# Mutating a minibinder against a DUF4440 domain-containing protein

The target is a DUF4440 domain-containing protein from Bacteroidota.

Target sequence: MKTLKTFLVTTLLSSTLFFSCKNAESEAPAKSTFDLATAKTEIEAANKLTMDAFAKGDSVAIANMYADDAKLMFTGMPAVVGKAGIQSVFGGYIKGGVSKIELKTNEVWGSEDLLAEEGAVTIYVGEQIVGQEKFIVLWKKIGGQWKIIRDIANSDLAPQPAN

Starting binder sequence: MSKKLLVSLKNDSGTREAEIYRKEDGSYEVILRINGKEKTIETEDKSPRAYFLILKQIIAFVVRSDDEDEEEE

In silico complex, binder last:
């Protein structure tokens, strides 16, 4: 009566704990091989999603390319911090008639933990160019997806005179 | 009305707000607010590039620190 219950509990707990810990977590694949050329292709695909989202006027999709605590940094202002503020910025682009941007990746550096992208963006309203910028973007893989954590850009166009 | 709201931005605290309106003639009107105190700015420029530059300016206004505004008063 008492001996049978104690025996079964001890045996089951020992077997379950050891097998479960070993099977799920310790059998992860060997160190992954990072390839920078593949990562660049993945960043370009992420940029295509951004370009498509501008074409659809979808500021939520644009903001989802950014990490929750990302910073967007433009000339003449402090950083815009956080996904909600970044969504509002690009919502403003869309409300002004921006329906197309062209993102060009010039070069990518880094590792699977952090990528730096150097590139250029052209911003359109209809066929009219309203902005031309060079940028550096830092990317991290978060939840299996490349997310922008820092985005700094400044204009190639000459400043407009006051008045 | 004779104007249409395009954009409304505010900081996290709600102490700084900015709005862009499109006026009946196609030009823009900007309202800036610090703690509810308004300033209105109008432009005659109707171009898409003028809008884009105005948008950058109101973003800059909204993200600036409240302490900086009090010092420059």
């Amino acid at each position: 009566m008492k001996t049978l219950k104690t025996f079964l509990v001890t045996t089951l707990l020992s077997s379950t704990l050891f097998f479960s810990c070993k099977n799920a977590e310790s059998e992860a694949p060997a160190k992954s091989t990072f390839d920078l050329a593949t990562a660049k292709t993945e960043i370009e695909a992420a940029n295509k999603l951004t370009m498509d989202a501008f074409a659809k006027g979808d500021s939520v999709a644009i903001a989802n390319m950014y990490a929750d605590d990302a910073k967007l940094m433009f000339t003449g202002m402090p950083a815009v911090v956080g996904k909600a503020g970044i969504q509002s910025v690009f919502g403003g682009y869309i409300k002004g008639g921006v329906s197309k941007i062209e993102l060009k990746t010039n070069e990518v550096w880094g590792s699977e933990d952090l990528l730096a992208e150097e590139g250029a963006v052209t911003i359109y309203v209809g066929e009219q160019i309203v902005g031309q910028e060079k940028f550096i973007v830092l990317w991290k893989k978060i939840g299996g997806q490349w997310k922008i954590i820092r985005d700094i850009a400044n204009s190639d166009l000459a400043p407009q005179p006051a008045n | 009305m004779s104007k249409k709201l395009l954009v409304s931005l505010k900081n996290d605290s709600g102490t700084r707000e900015a709005e862009i309106y499109r006026k009946e003639d196609g030009s823009y009107e900007v309202i800036l607010r610090i703690n509810g105190k308004e300033k209105t700015i109008e432009t005659e420029d109707k171009s898409p590039r003028a809008y884009f530059l105005i948008l950058k300016q109101i973003i800059a206004f909204v993200v600036r620190s409240d302490d900086e505004d009090e010092e420059e008063e």

The site centres on a target helix bearing S88, V89, G92, Y93, K95 and G96, whose glycines leave the backbone accessible. Nearby strands supply hydrophobic I123, V125 and V130 and acidic E133, while loops add M77, P78 and the stretch from L157 to Q160.

The 73-residue binder meets this surface mainly through a helix. Every residue named here from 74 upward is the target's, and all lower numbers are the binder's. All structures and binding outcomes are computed predictions, with nothing measured. Each trial mutates the baseline, meaning the best design so far.

## Trial 1: R49→K, Y51→W, R64→M

After R49→K, Y51→W and R64→M, the predicted affinity is lower. The binder shifts, and W51 hydrogen-bonds to the target backbone at G96, where tyrosine used G92. K49 keeps L157 but loses V130, and methionine gives up the hydrogen bond from R64 to the G76 backbone. The starting design remains the baseline.

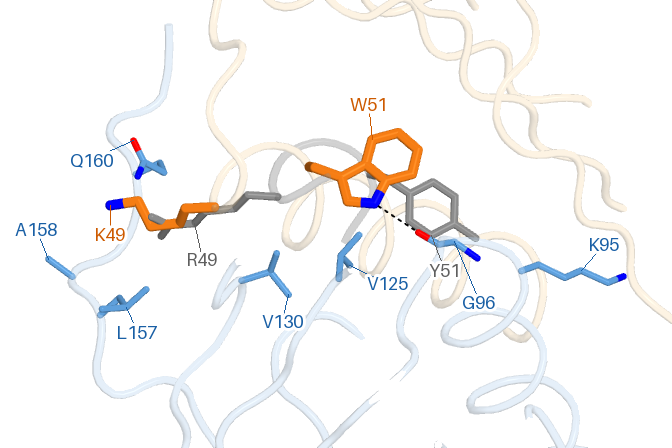
R49→K and Y51→W near target G96, V130 and L157, with old side chains gray, new ones orange and target residues blue. Each close-up shows one of several predicted models, with close polar atoms joined by dashes; a bond that most other predictions lack is treated as absent in the text.

## Trial 2: L55→M, I59→T, V63→I

Given L55→M, I59→T and V63→I, binding is expected to be greatly diminished. M55 trades Y93 for V89, and I63 trades M77 for V80. The smaller, polar T59 keeps M77 but no longer reaches V89, and may suit this hydrophobic patch poorly. The mutations are dropped.

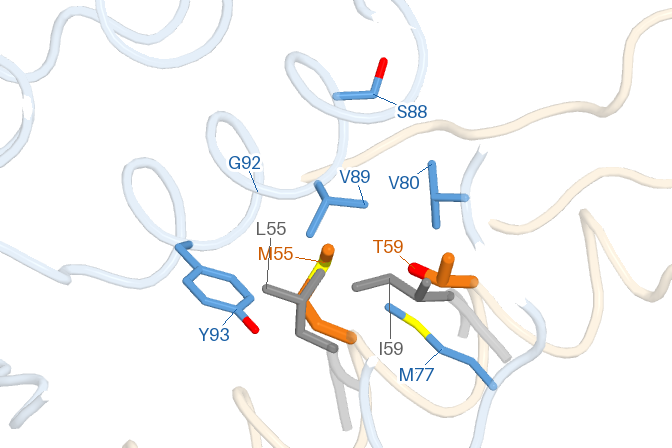
L55→M and I59→T beside target M77, V89, G92 and Y93.

## Trial 3: L9→A, L55→Y

The model suggests that L9→A and L55→Y leave affinity lower than before. Alanine loses the contact L9 made with S88, while Y55 adds hydrogen bonds to the S88 and V89 backbone. Such bonds must repay the cost of displacing water, so they may not offset the lost packing. Neither mutation is kept.

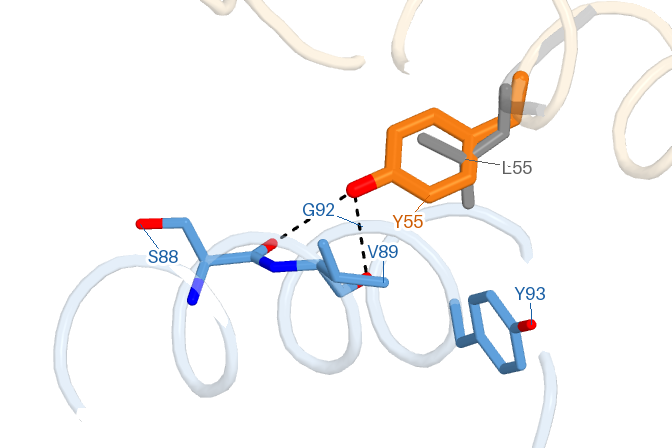
L55→Y beside target S88, V89, G92 and Y93.

## Trial 4: L9→D, F52→T

With L9→D and F52→T, predicted binding deteriorates sharply against the baseline, and the binder cannot be placed reliably. In the baseline, which stands, F52 rests against Y93, I123 and V130. Threonine probably cannot fill that space, though the new charge at position 9 could also be responsible.

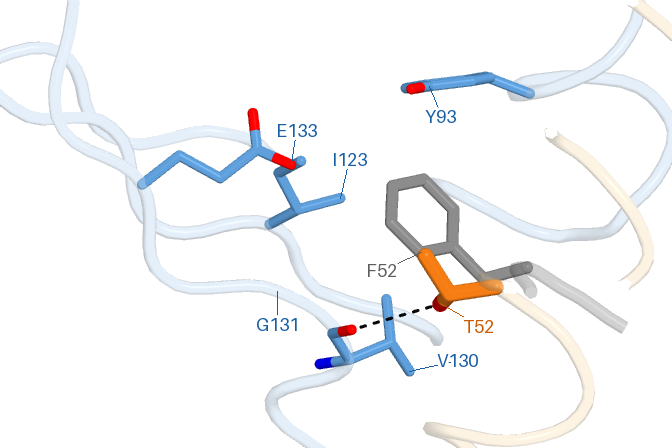
F52→T with target Y93, I123 and V130.

## Trial 5: R49→F, R64→S

After R49→F and R64→S, the computed affinity falls. F49 holds V130 and exchanges L157 for Q160, while the short serine loses the hydrogen bond to the G76 backbone. F52 also leaves I123 and picks up V98 and V125, so the cost may be spread over several positions. The baseline is unchanged.

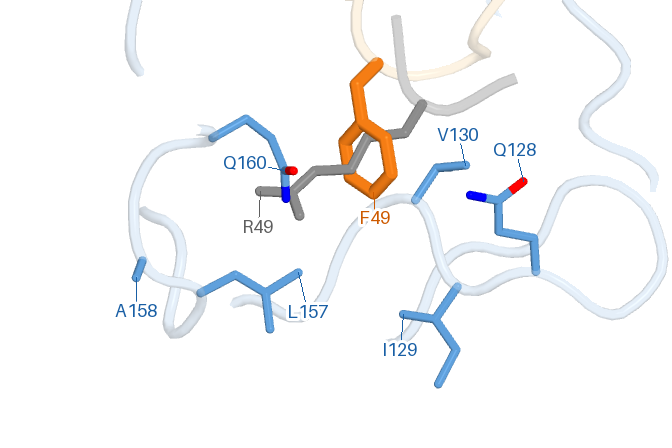
R49→F near target V130, L157 and Q160.

## Trial 6: L55→F, A60→D

Given L55→F and A60→D, the model expects much weaker binding. F55 retains leucine's contacts and adds V89, but D60 moves from M77 to P78, and K56 loses its salt bridge to E133. A carboxylate one helical turn from that lysine plausibly disturbs it. Both mutations are discarded.

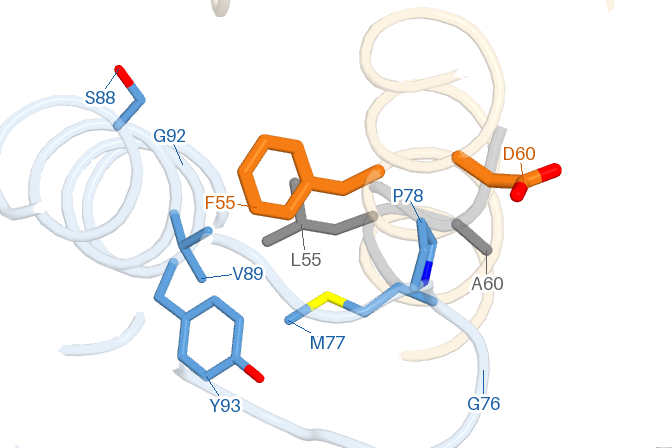
L55→F and A60→D near target M77, P78, V89 and Y93.

## Trial 7: R49→A, K56→L, I59→V

Modelling suggests that R49→A, K56→L and I59→V leave affinity reduced. A49 only grazes V130, and L56 keeps Y93 but cannot pair with E133. The binder shifts, setting V59 against V89, G92 and Y93 and bringing its strand residues V7 and L9 onto the target's G92 to G96 stretch. None of the mutations carries forward.

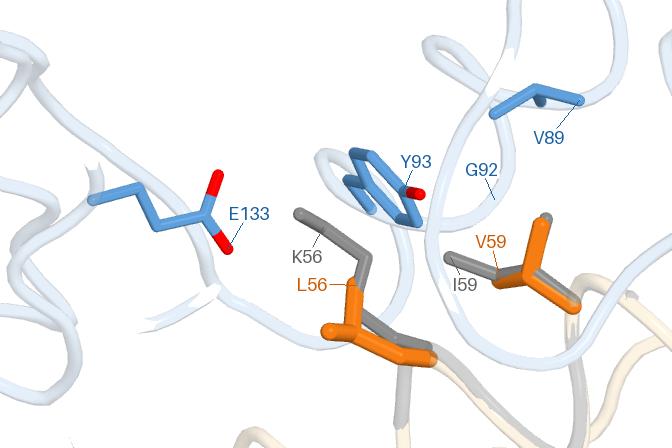
I59→V and K56→L near target V89, Y93 and E133, with the old binder laid onto the new pose.

## Trial 8: F52→E, L53→F, K56→R

With F52→E, L53→F and K56→R, predicted binding drops far below the baseline, which stays. No dependable pose emerges, so there are no new contacts to read. Placing a charged glutamate among Y93, I123 and V130 is a likely problem, consistent with the trial containing F52→T.

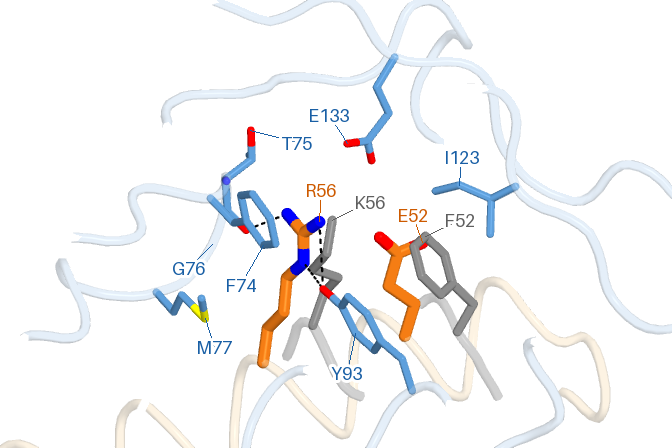
K56→R and F52→E with target F74, Y93, I123 and E133.

## Trial 9: L9→F, K56→E, A60→V

After L9→F, K56→E and A60→V, the modelled affinity is much lower. In a shifted pose, F9 lies on G92 and K95, and V60 still touches M77. E56 hydrogen-bonds to Y93 but sits close to E133, presumably turning attraction into repulsion. The set is dropped.

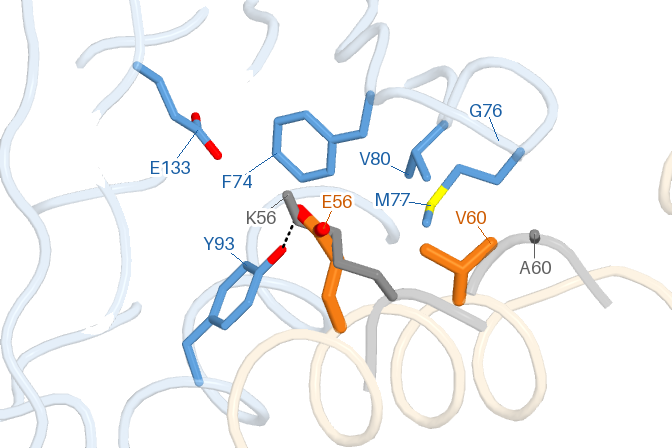
K56→E and A60→V near target F74, M77, Y93 and E133.

## Trial 10: R49→W, A60→V

Given R49→W and A60→V, expected binding is severely diminished, with no trustworthy placement of the binder. Tryptophan may crowd V130 and L157, and branched valine favors a helix less than alanine does, but neither idea can be checked against contacts. The baseline stands.

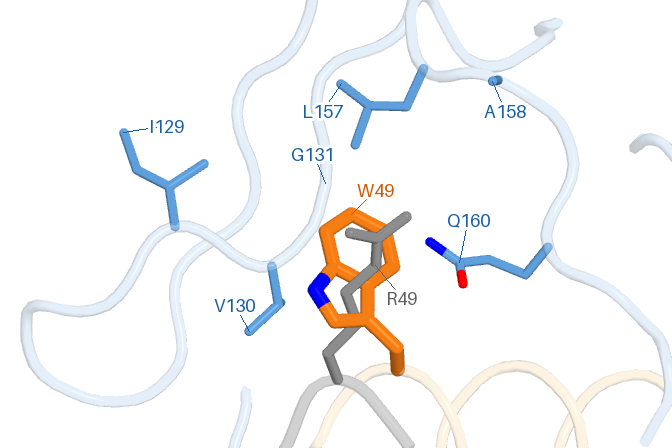
R49→W with target V130, L157, A158 and Q160.

## Trial 11: F52→M, I59→T, V63→A

The model suggests that F52→M, I59→T and V63→A leave affinity far lower than before. M52 reaches V98 in place of I123, T59 again loses V89, and A63 loses M77. Thinner hydrophobic packing along the binder helix is a reasonable explanation. Nothing is kept.

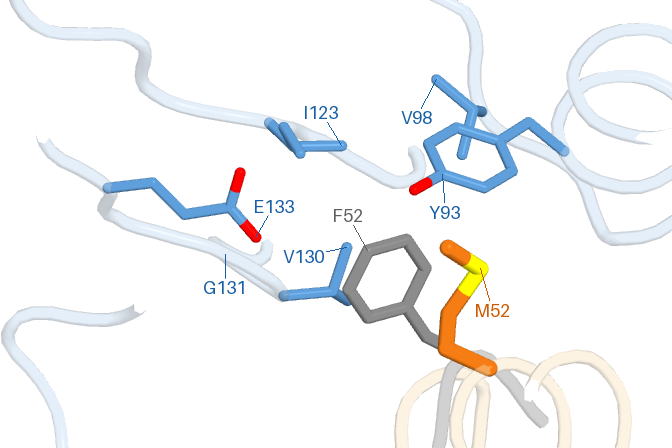
F52→M among target Y93, V98, I123 and V130.

## Trial 12: P48→K, L53→Q, I59→V

With P48→K, L53→Q and I59→V, predicted binding improves over the baseline. K48 keeps Q128 but loses V125, and Q53 lets go of Q160. The binder shifts so that V59 leaves M77 and sits on V89, G92 and Y93. V7 gains G96, L9 gains G92 and K95, and Y51 moves its hydrogen bond from the G92 backbone to that of G96.

Trial 7 shows a similar rearrangement and shares only I59→V, suggesting that the smaller side chain encourages this fit. Here R49 and the K56 salt bridge also survive, although no mutation can be credited alone. All three enter the new baseline.

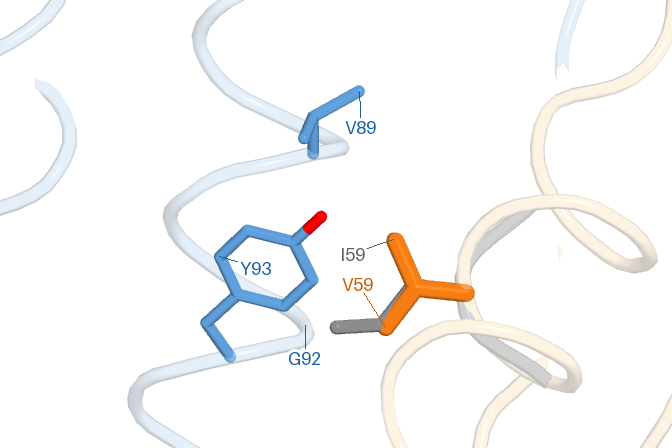
I59→V beside target V89, G92 and Y93, with the old binder laid onto the new pose.

## Trial 13: Y51→E, L55→I, V63→I

After Y51→E, L55→I and V63→I, predicted affinity is far below that of the new baseline, which stays. E51 loses the hydrogen bond to G96 and only brushes it. I55 keeps Y93 and G96, while I63 trades V89 for V80. Losing a flat ring over the exposed glycine may be the main cost.

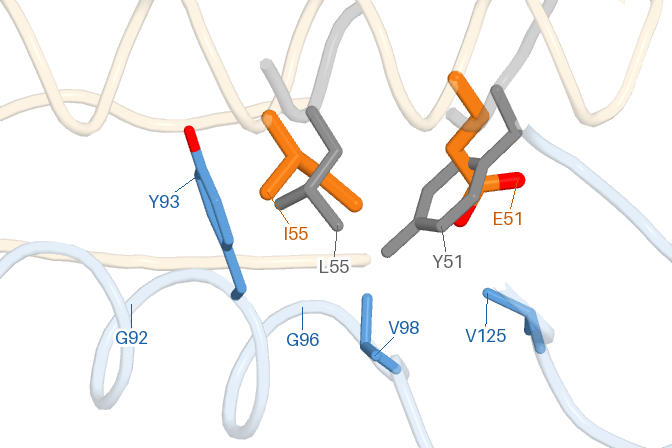
L55→I and Y51→E near target G92, Y93 and G96.

## Trial 14: K48→M, K56→L

Given K48→M and K56→L, the model expects much poorer binding. M48 moves from Q128 to V130, and L56, without a salt bridge, settles among F74, M77 and V89. The binder shifts, and V7 and L9 lose their recently gained contacts, hinting that one or both lysines help hold the pose. Both lysines stay.

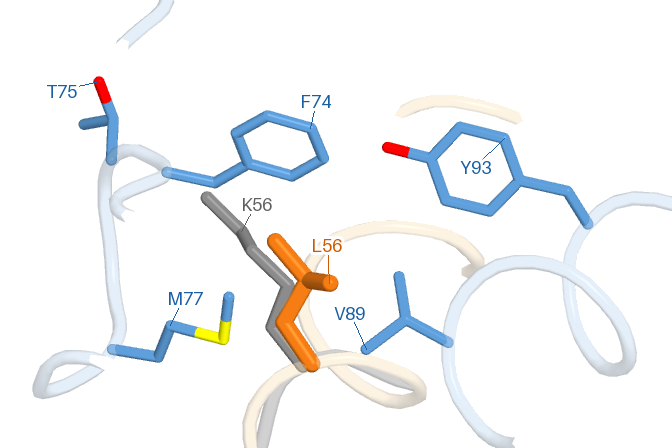
K56→L near target F74, M77 and V89, with the old binder laid onto the new pose.

## Trial 15: D45→Y, K48→Y, K56→Y

Modelling suggests that D45→Y, K48→Y and K56→Y leave affinity lower. Each tyrosine finds partners: Y45 hydrogen-bonds to N163, Y48 covers V125 and V130, and Y56 lies against F74 and M77 while hydrogen-bonding to Y93. These gains apparently do not repay the lost salt bridge and a shift that pulls the binder strand off G92, K95 and G96. The baseline is retained.

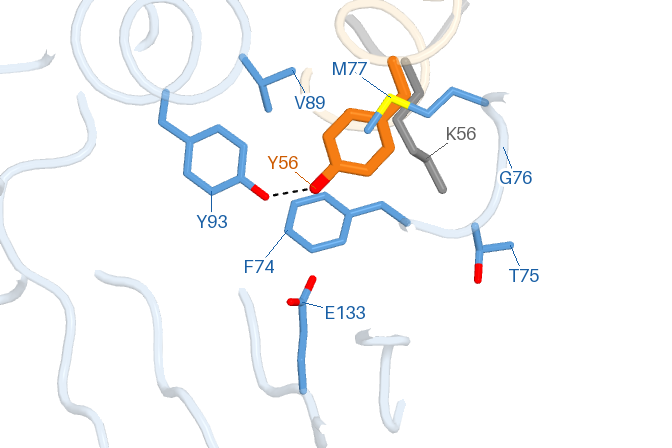
K56→Y near target F74, M77, Y93 and E133, with the old binder laid onto the new pose.

## Trial 16: S8→K, I54→A

With S8→K and I54→A, computed binding improves over the baseline. Strand position 8 only grazes K95 before and after, and helix position 54 makes no lasting target contact, so their own contacts do not explain the gain. The effect may be indirect, since R49 leaves V130, meets Q160 and hydrogen-bonds to the A158 backbone. Both mutations are kept.

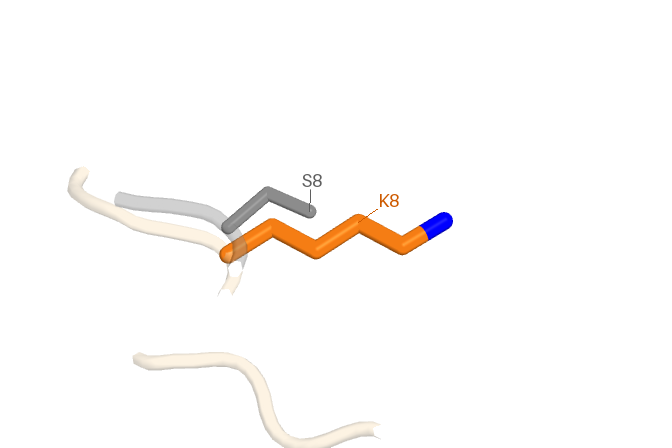
S8→K, with no target residue close enough to be drawn.

## The final design

The best design overall comes from trial 16 and carries S8→K, P48→K, L53→Q, I54→A and I59→V. It is predicted to bind better than the start, with a confidently modelled interface.

Final binder sequence: MSKKLLVKLKNDSGTREAEIYRKEDGSYEVILRINGKEKTIETEDKSKRAYFQALKQIVAFVVRSDDEDEEEE

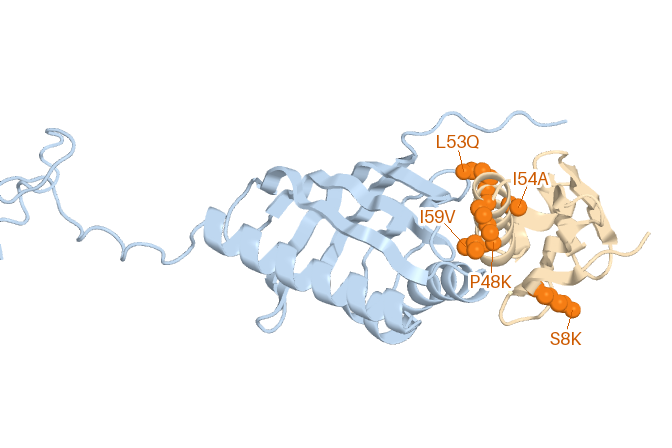
The whole final complex, with the target pale blue, the binder pale orange and side chains that differ from the start as orange spheres.

## What this target wants from a binder

Because every trial combines mutations, preferences at single positions are inferences. The predictions favor a hydrophobic helical face: phenylalanine at binder position 52 against target V98, I123, V130 and G131, leucine at 55 on Y93 and G96, and compact V59, A60 and V63 over the surface around V89 and M77. Binder V7 and L9 extend this packing along the target helix.

Around that face, the predictions favor well-placed polar groups: lysine at 56 paired with E133, tyrosine at 51 bonded to the G96 backbone, and arginine at 49 reaching the A158 backbone. They disfavor designs with polar residues at 52 or 59, acids at 51, 56 or 60, or aromatic rings at 49 or 55. Every design that replaces K56 is predicted to bind less well, even when the replacement finds new contacts.